# Nanobody mutations against a phage head-tail connector protein

The target is a phage head-tail connector protein from Bacillaceae.

Target sequence: MALVEDVATIGQIDKLKYAEYLSVMVPLLLEFAEDKCNNKFDGVDENGNLEPPTGVKVFIAESIKHNLSAQGITSRSMGSVSYSYDTDLPEKIVKHLKPYKKLRW

Starting nanobody, numbered sequentially like the target: QVQLQESGGGLVQAGGSLRLSCAASGTTISNYSAGWYRQAPGKERELVASIQKRGRIIYADSVKGRFTISRDNAKNTVYLQMNSLKPEDTAVYYCAVASFSGLRPLTLDAYWGQGTQVTVSS

Co-folded model of the target and the binder:
């Protein structure tokens, strides 16, 4: 998935070590960003791969980095174990979404 | 308590087809992004296909055009139709559902099935 590659590059995340985690979290954070912005990020590149705006990719990458740093996470079996995420995202990360927010009525 | 039960795996010849099912209980599956992941021996678990709450479908490049994910809300079930199977598709296939909620705090609700074996012989 090209978006996972982009996010891993932006975040300097070891994509081999965190391959499973990224495959789960990147699509989920994209959907979260869409909800937060009241927007849709369905743009594609020339090869048809999903290509959200750069600021959205930075949001996803920084959110993943924040979670990994805060929890000291190692790769885990994903059987019946629930993932947990940090309680708050710092405003410096959330603000990357500001340009993409649409008014909600 | 949310439970996911995969079924439909088995042994199949290369070029064959299988349909995997993931039946959910204890929740409404359409409230989640749902997906299929697979883990071959000695490899990390990888995304195969997902269907997001809002209907976006994502496929791994290795399965595009061969696999189709779908969701039947009346049966609370997610499916993976696997056509043109190759030996490299041999893996344990896991169903998963997940959704983020809130912002402060941001919470991930995620659940996994126990997996179903798919073996593709040459």
């Amino acid at each position: 998935m090209a978006l996972v590659e982009d996010v891993a590059t932006i975040g300097q995340i070891d994509k081999l070590k965190y391959a499973e985690y990224l495959s789960v979290m990147v699509p989920l954070l994209l959907e979260f960003a869409e909800d937060k912005c009241n927007n849709k990020f369905d743009g594609v590149d020339e090869n048809g791969n999903l290509e959200p705006p750069t600021g959205v990719k930075v949001f996803i990458a920084e959110s993943i980095k924040h979670n990994l740093s805060a929890q000291g996470i190692t790769s885990r079996s994903m059987g019946s174990v629930s993932y947990s995420y940090d309680t708050d995202l710092p405003e410096k990360i959330v603000k990357h979404l500001k340009p993409y927010k649409k008014l909600r009525w | 308590q949310v439970q996911l039960q995969e079924s439909g795996g088995g042994l199949v010849q290369a070029g064959g087809s299988l349909r995997l099912s993931c039946a959910a209980s204890g929740t409404t599956i359409s409230n989640y992004s749902a997906g299929w992941y697979r883990q071959a021996p000695g490899k990390e678990r990888e995304l195969v296909a997902s269907i997001q709450k809002r209907g976006r479908i994502i496929y791994a490049d290795s399965v595009k055009g061969r696999f189709t994910i779908s969701r039947d809300n009346a049966k609370n079930t997610v499916y993976l139709q696997m056509n043109s199977l190759k030996p490299e598709d041999t893996a344990v296939y896991y169903c998963a559902v997940a959704s983020f909620s809130g912002l402060r705090p941001l919470t991930l609700d995620a659940y996994w099935g126990q997996g179903t074996q798919v073996t593709v012989s040459s």

All structures and binding changes here are computed rather than measured, with outcomes reflecting how a structure prediction model scores each interface.

## A98L/F100E

In the nanobody's CDR3, A98 rests on target L28, and F100 lies against target M25, L28, L29, F32 and Y85. What happens with a larger side chain at 98 and an acid at 100?

The change is computed to be strongly unfavorable, so the starting design remains the current lead. L98 reaches target V24, but E100 finds no lasting partner. A charged group probably suits this hydrophobic patch poorly.

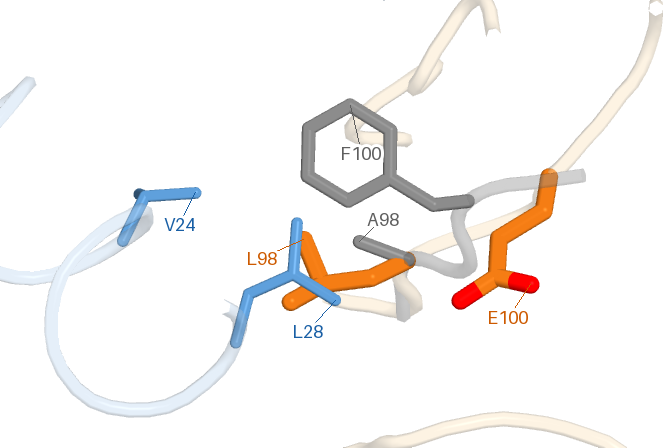
F100E and A98L near target V24 and L28, with the old binder overlaid on the new pose, old side chains in gray, new ones in orange and target residues in blue. The close-ups each come from a single predicted structure, whose polar contacts are dashed; only those that persist from model to model count as bonds in the text.

## S33L/R56S/P105G

S33 in CDR1 hydrogen-bonds to target E31, and P105 in CDR3 grazes target T87. R56 in CDR2 leans on target L30 and forms salt bridges with E34 and D42. How does replacing all three fare?

This mutant is inferior by the score. L33 settles against target P27 and L28, and G105 brushes F32, but S56 loses its hold on the target. The missing salt bridges may outweigh the new packing.

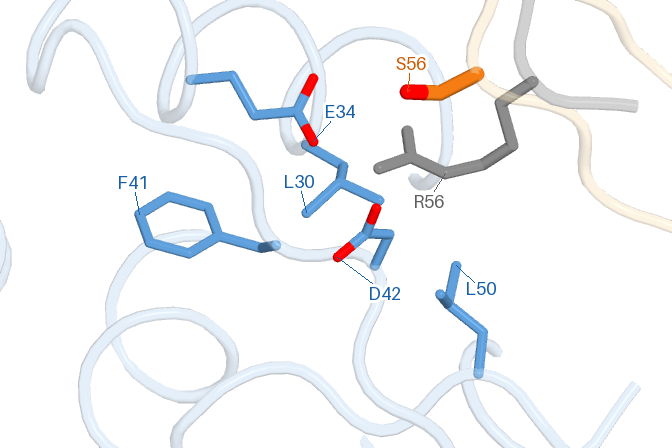
R56S beside target L30, E34 and D42.

## F100Y/L103I/L106I

Near F100 in CDR3, L103 skims target T87, while L106 contacts target F32 and Y85 and shares a backbone hydrogen bond with T87. Do conservative substitutions matter here?

The score is essentially unchanged, and the current lead stays. Y100 keeps target L28 and L29, I106 only grazes Y85, and I103 takes up F32. Packing gained may offset packing lost.

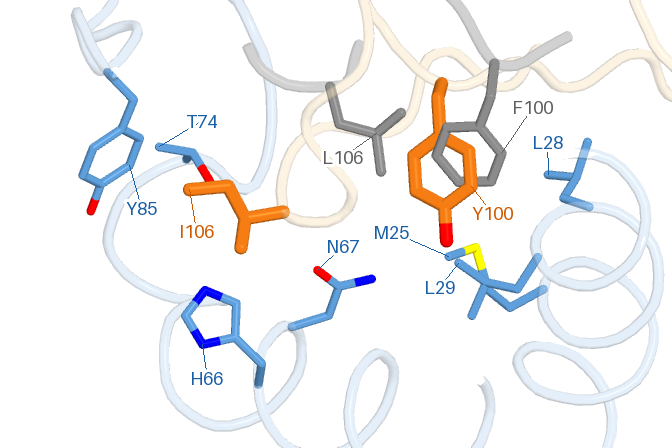
F100Y and L106I among target M25, L28, L29 and Y85.

## K53P/R104S/L108P

K53 in CDR2 contacts target E31, including through a backbone hydrogen bond. In CDR3, R104 lightly touches target T87 and D88, and L108 sits against M25 and Y83. What do two prolines and a serine do?

They are computed to be very unfavorable, and the model cannot place the mutant reliably. Proline restricts the backbone and lacks an amide hydrogen, so it may disturb either loop.

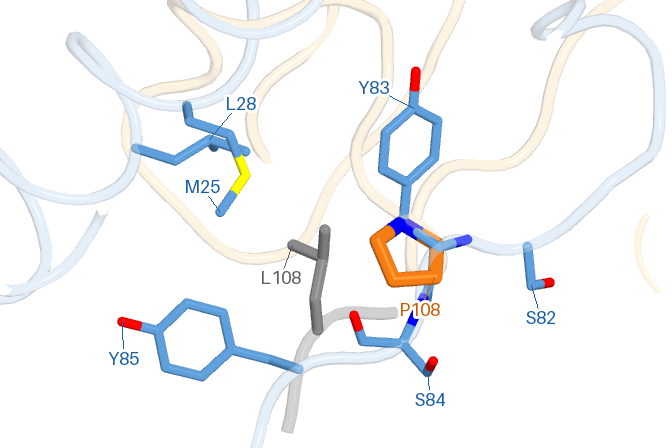
L108P near target M25 and Y83, with the mutant overlaid on the earlier pose.

## R56K/P105L/L106D

R56 pairs with target E34 and D42, P105 hardly reaches the target, and L106 covers target F32 and Y85. What if 56 stays positive while the leucine moves from 106 to 105?

By the score, the result is inferior. K56 keeps the salt bridges, L105 nestles against target L29, F32, Y85 and L89, and D106 skims Y85, D86 and T87. These contacts do not clearly explain the decline.

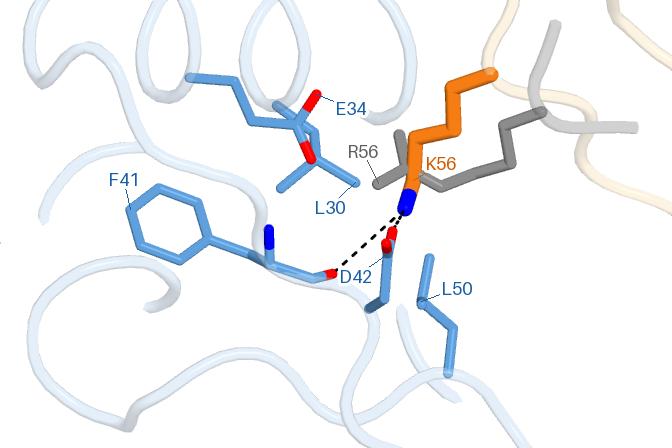
R56K with target E34, F41 and D42.

## R56Y/G102A

R56 engages the acidic target residues E34 and D42, whereas G102 in CDR3 has no stable contact. How do tyrosine and alanine compare?

The pair is far inferior by the score, with no trustworthy pose. Tyrosine cannot form salt bridges, and alanine may restrict a turn that glycine allows. Either could contribute.

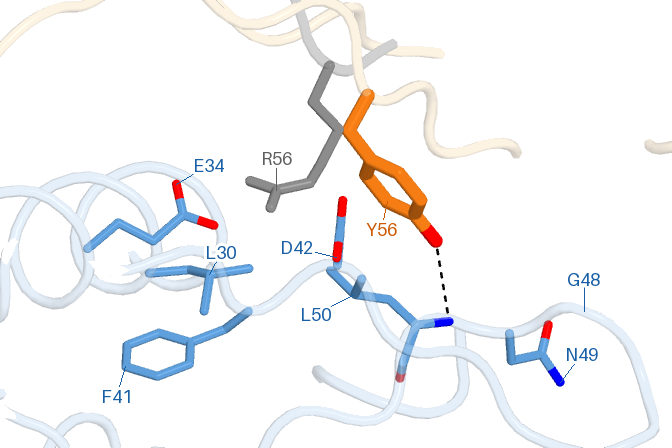
R56Y near target L30, E34 and D42.

## I58L/F100N/G102L

I58 in CDR2 lies on target M1 and P27, F100 covers the patch around target L28, and G102 has no steady partner. What follows from changing them together?

The combination is computed to be highly unfavorable, and its placement is uncertain. Polar asparagine plausibly mismatches the hydrophobic patch, though either new leucine could also be responsible.

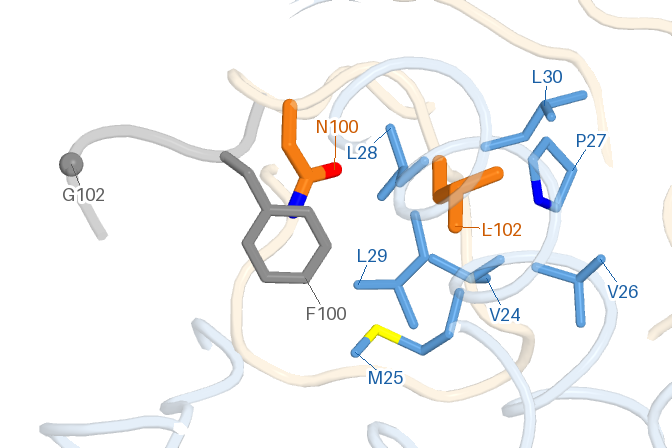
F100N and G102L near target M25, L28 and L29, with the mutant overlaid on the earlier pose.

## F100I/L106D/T107R

F100 and L106 both contact target F32 and Y85, while T107 in CDR3 makes no consistent contact. What comes of a smaller hydrophobic residue at 100 and opposite charges at 106 and 107?

This set is computed to be favorable and becomes the current lead, so all three mutations carry forward. The nanobody shifts, with I100 on target M25, L28 and L29, D106 against N67, and P105 now reaching L89. R107 has no steady target partner.

The loop may fit better as a whole. L106D also appears in an inferior mutant above, so its value may depend on its neighbors.

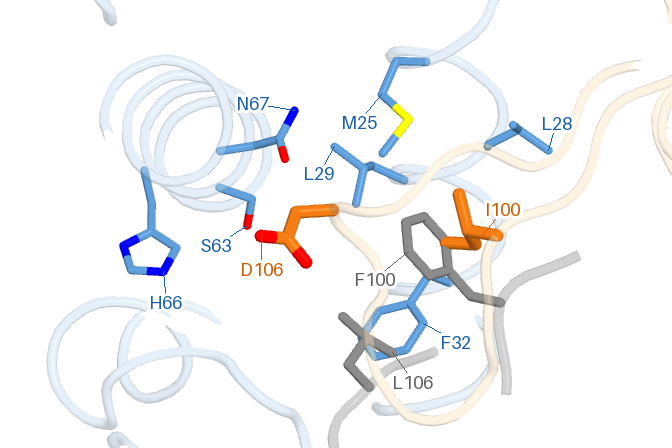
F100I and L106D with target M25, L28, L29 and N67.

## S33G/I100V/L108F

In the current lead, S33 brushes target L28, I100 sits on M25, L28 and L29, and L108 meets Y21, V24 and M25. What if the first two shrink and the third grows?

The score marks this mutant as greatly inferior. The pose moves, G33 and F108 have no lasting contacts, and V100 lands on target F32. Leaving the patch around target M25 is a likely cost.

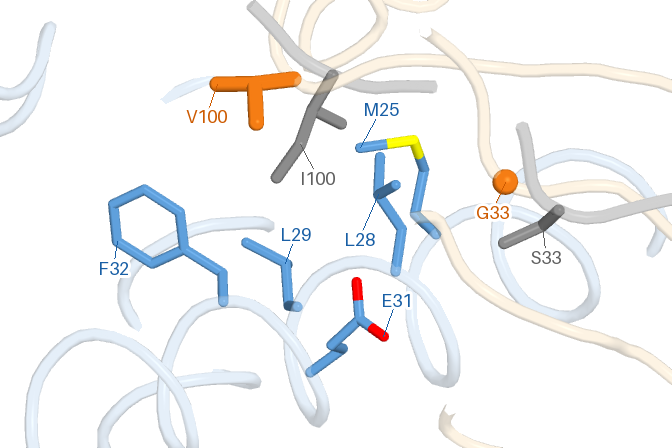
I100V and S33G near target M25, L28, L29 and F32.

## R54V/S99T/D106N

R54 in CDR2 makes a backbone hydrogen bond to target E31 and a salt bridge with D35. In CDR3, S99 grazes target L28 and D106 rests on N67. What is the effect of removing both charges and enlarging 99?

The effect is computed to be unfavorable. T99 still skims target L28, and N106 hydrogen-bonds to N67. V54 keeps the backbone bond but loses the salt bridge to target D35, which may explain the decline.

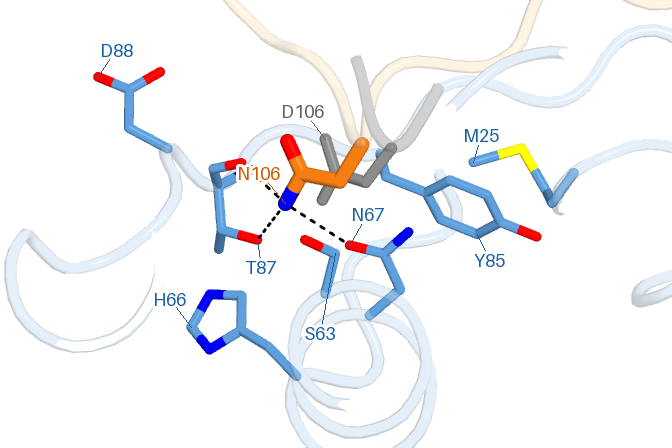
D106N beside target H66 and N67.

## R54P/R104H/L108R

R54 pairs with target D35, R104 now pairs with target D88, and L108 lies on Y21, V24 and M25. How do proline, histidine and arginine fare in their places?

The mutant is inferior by a wide margin in the score, and no dependable pose emerges. It probably gives up these salt bridges while bringing a charge to a hydrophobic surface.

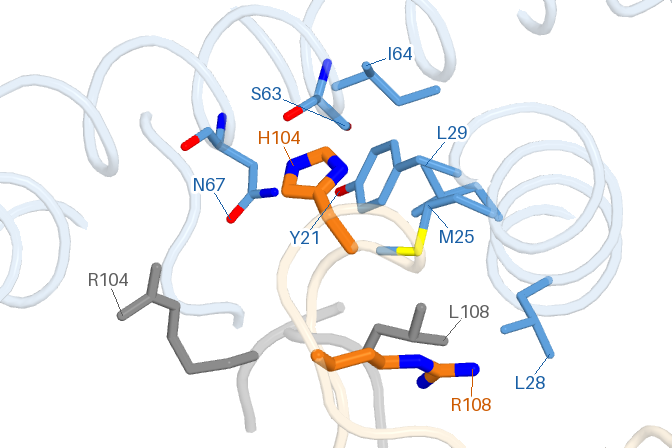
R104H and L108R near target Y21, M25 and L28, with the mutant overlaid on the earlier pose.

## R56T/D106L

R56 reaches target L30, E34, D42 and the backbone of F41, and D106 touches target N67. What does threonine do at 56 when leucine returns to 106?

Together they are computed to be unfavorable. In a shifted pose, T56 hydrogen-bonds to target E34 and touches D42, L106 meets F32 and L89, and the nanobody's R54 lets go of target E31. A neutral hydrogen bond may be a poor substitute for salt bridges.

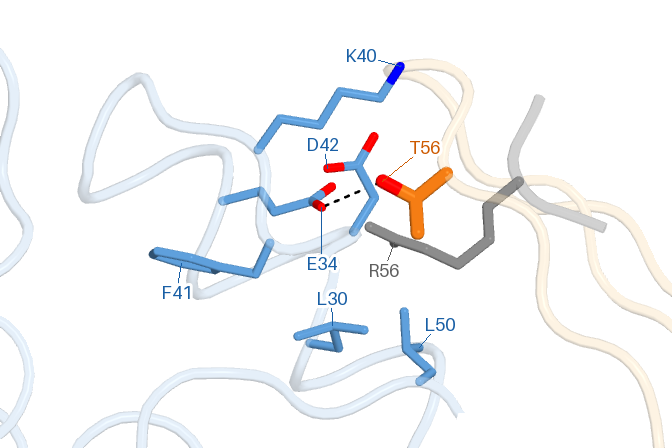
R56T with target E34 and D42.

## I100F/P105S/D106L

I100 contacts target M25, L28 and L29, P105 lies on F32 and L89, and D106 meets N67. What happens when 100 and 106 revert and 105 becomes serine?

The score places this mutant below the current lead, as inferior. The pose shifts, with F100 adding target F32 and L106 contacting T87 and L89, while S105 merely grazes D86 and T87. Losing the proline's packing and rigidity may matter, although the reversions could too.

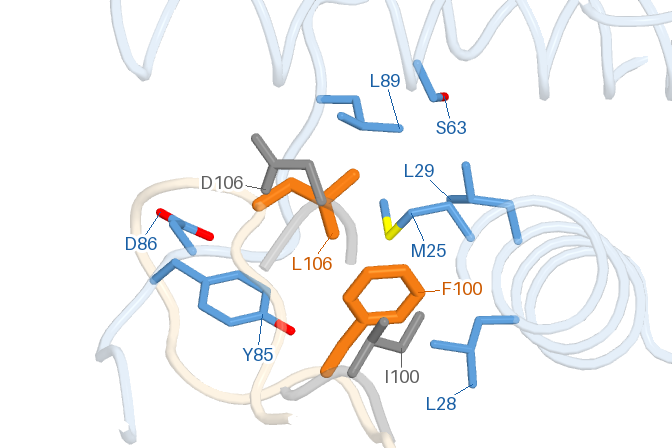
D106L and I100F among target M25, L28, L29 and L89.

## R54N/R56W/L103K

R54 and R56 engage target D35, E34 and D42, while L103 just reaches target D88. What if both arginines become neutral and 103 turns positive?

This is computed to be sharply unfavorable. The nanobody moves, N54 hydrogen-bonds to target E31 and E34, W56 lies across L30, E31 and E34, and K103 brushes F32. The acidic surface remains covered, but the loss of charge pairing probably hurts.

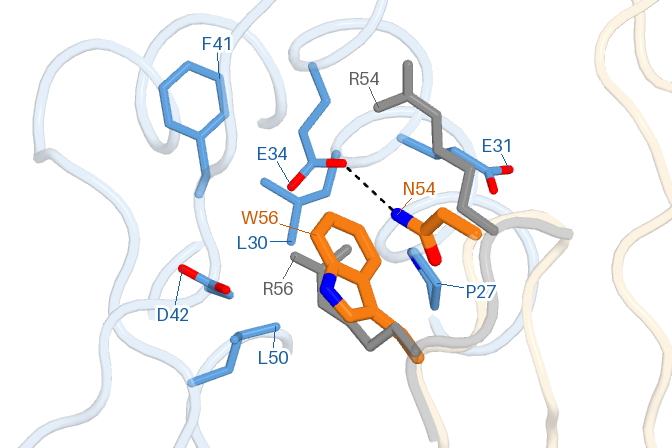
R56W and R54N facing target L30, E31 and E34.

## Q52N/I100L

Q52 in CDR2 rests on target P27, and I100 on M25, L28 and L29. How much do a shorter amide and an isomer of isoleucine change things?

The mutant comes out inferior by the score. L100 keeps the patch and adds target F32, while N52 moves to E31. The nanobody's K53 and R54 lose their backbone hydrogen bonds to target E31, suggesting that CDR2 sits less well.

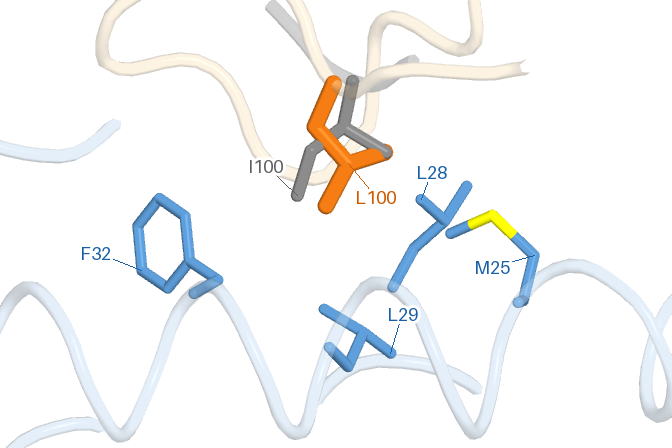
I100L against target M25, L28, L29 and F32.

## K53R/I58Y

K53 hydrogen-bonds to target E31 through the backbone, and I58 contacts target M1 and P27. What do larger side chains do at these CDR2 positions?

The mutant is superior by the score and becomes the current lead. R53 keeps the backbone bond and adds salt bridges with target E31 and D35, while Y58 extends its packing to L50. Arginine's broad charged tip and tyrosine's ring could both help, but neither is tested alone.

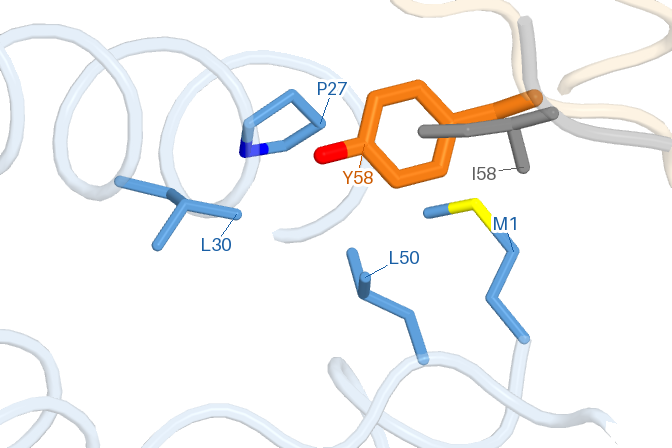
I58Y with target M1, P27 and L50.

## The resulting design and what the target prefers

The best design overall carries K53R/I58Y/F100I/L106D/T107R. It is superior to the start by the score, and its predicted interface is moderately confident.

Final nanobody: QVQLQESGGGLVQAGGSLRLSCAASGTTISNYSAGWYRQAPGKERELVASIQRRGRIYYADSVKGRFTISRDNAKNTVYLQMNSLKPEDTAVYYCAVASISGLRPDRLDAYWGQGTQVTVSS

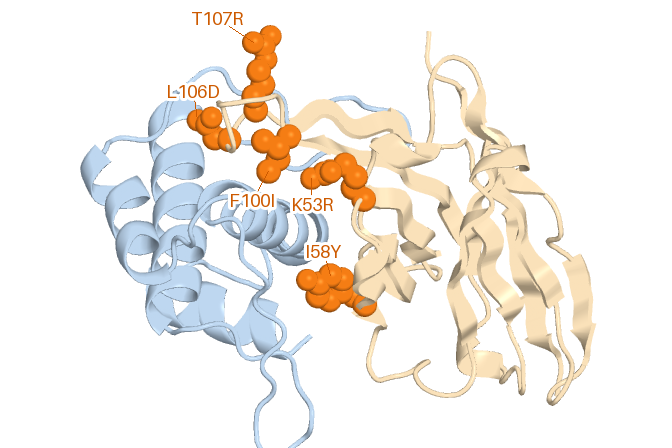
The whole final complex, with the target in pale blue, the nanobody in pale orange and side chains that differ from the start as orange spheres.

The predictions favor a positively charged CDR2, with arginines at 53, 54 and 56 facing target E31, E34, D35 and D42. Beside them, Q52 and Y58 cover target P27. Further salt bridges join framework R45 to target E20 and CDR3's R104 to target D88.

In CDR3, they favor hydrophobic side chains: I100 on target M25 and L28, P105 on F32 and L89, and L108 on V24, M25 and Y83. Aspartate at 106, which now hydrogen-bonds to the backbone of target T87, is favored in the company of I100 and R107.

The predictions argue against neutral residues at 54 or 56, glutamate or asparagine at 100, replacing G102 or L108, and proline at 53 or 54. Because every mutant combines mutations, these preferences are inferences from patterns across the series.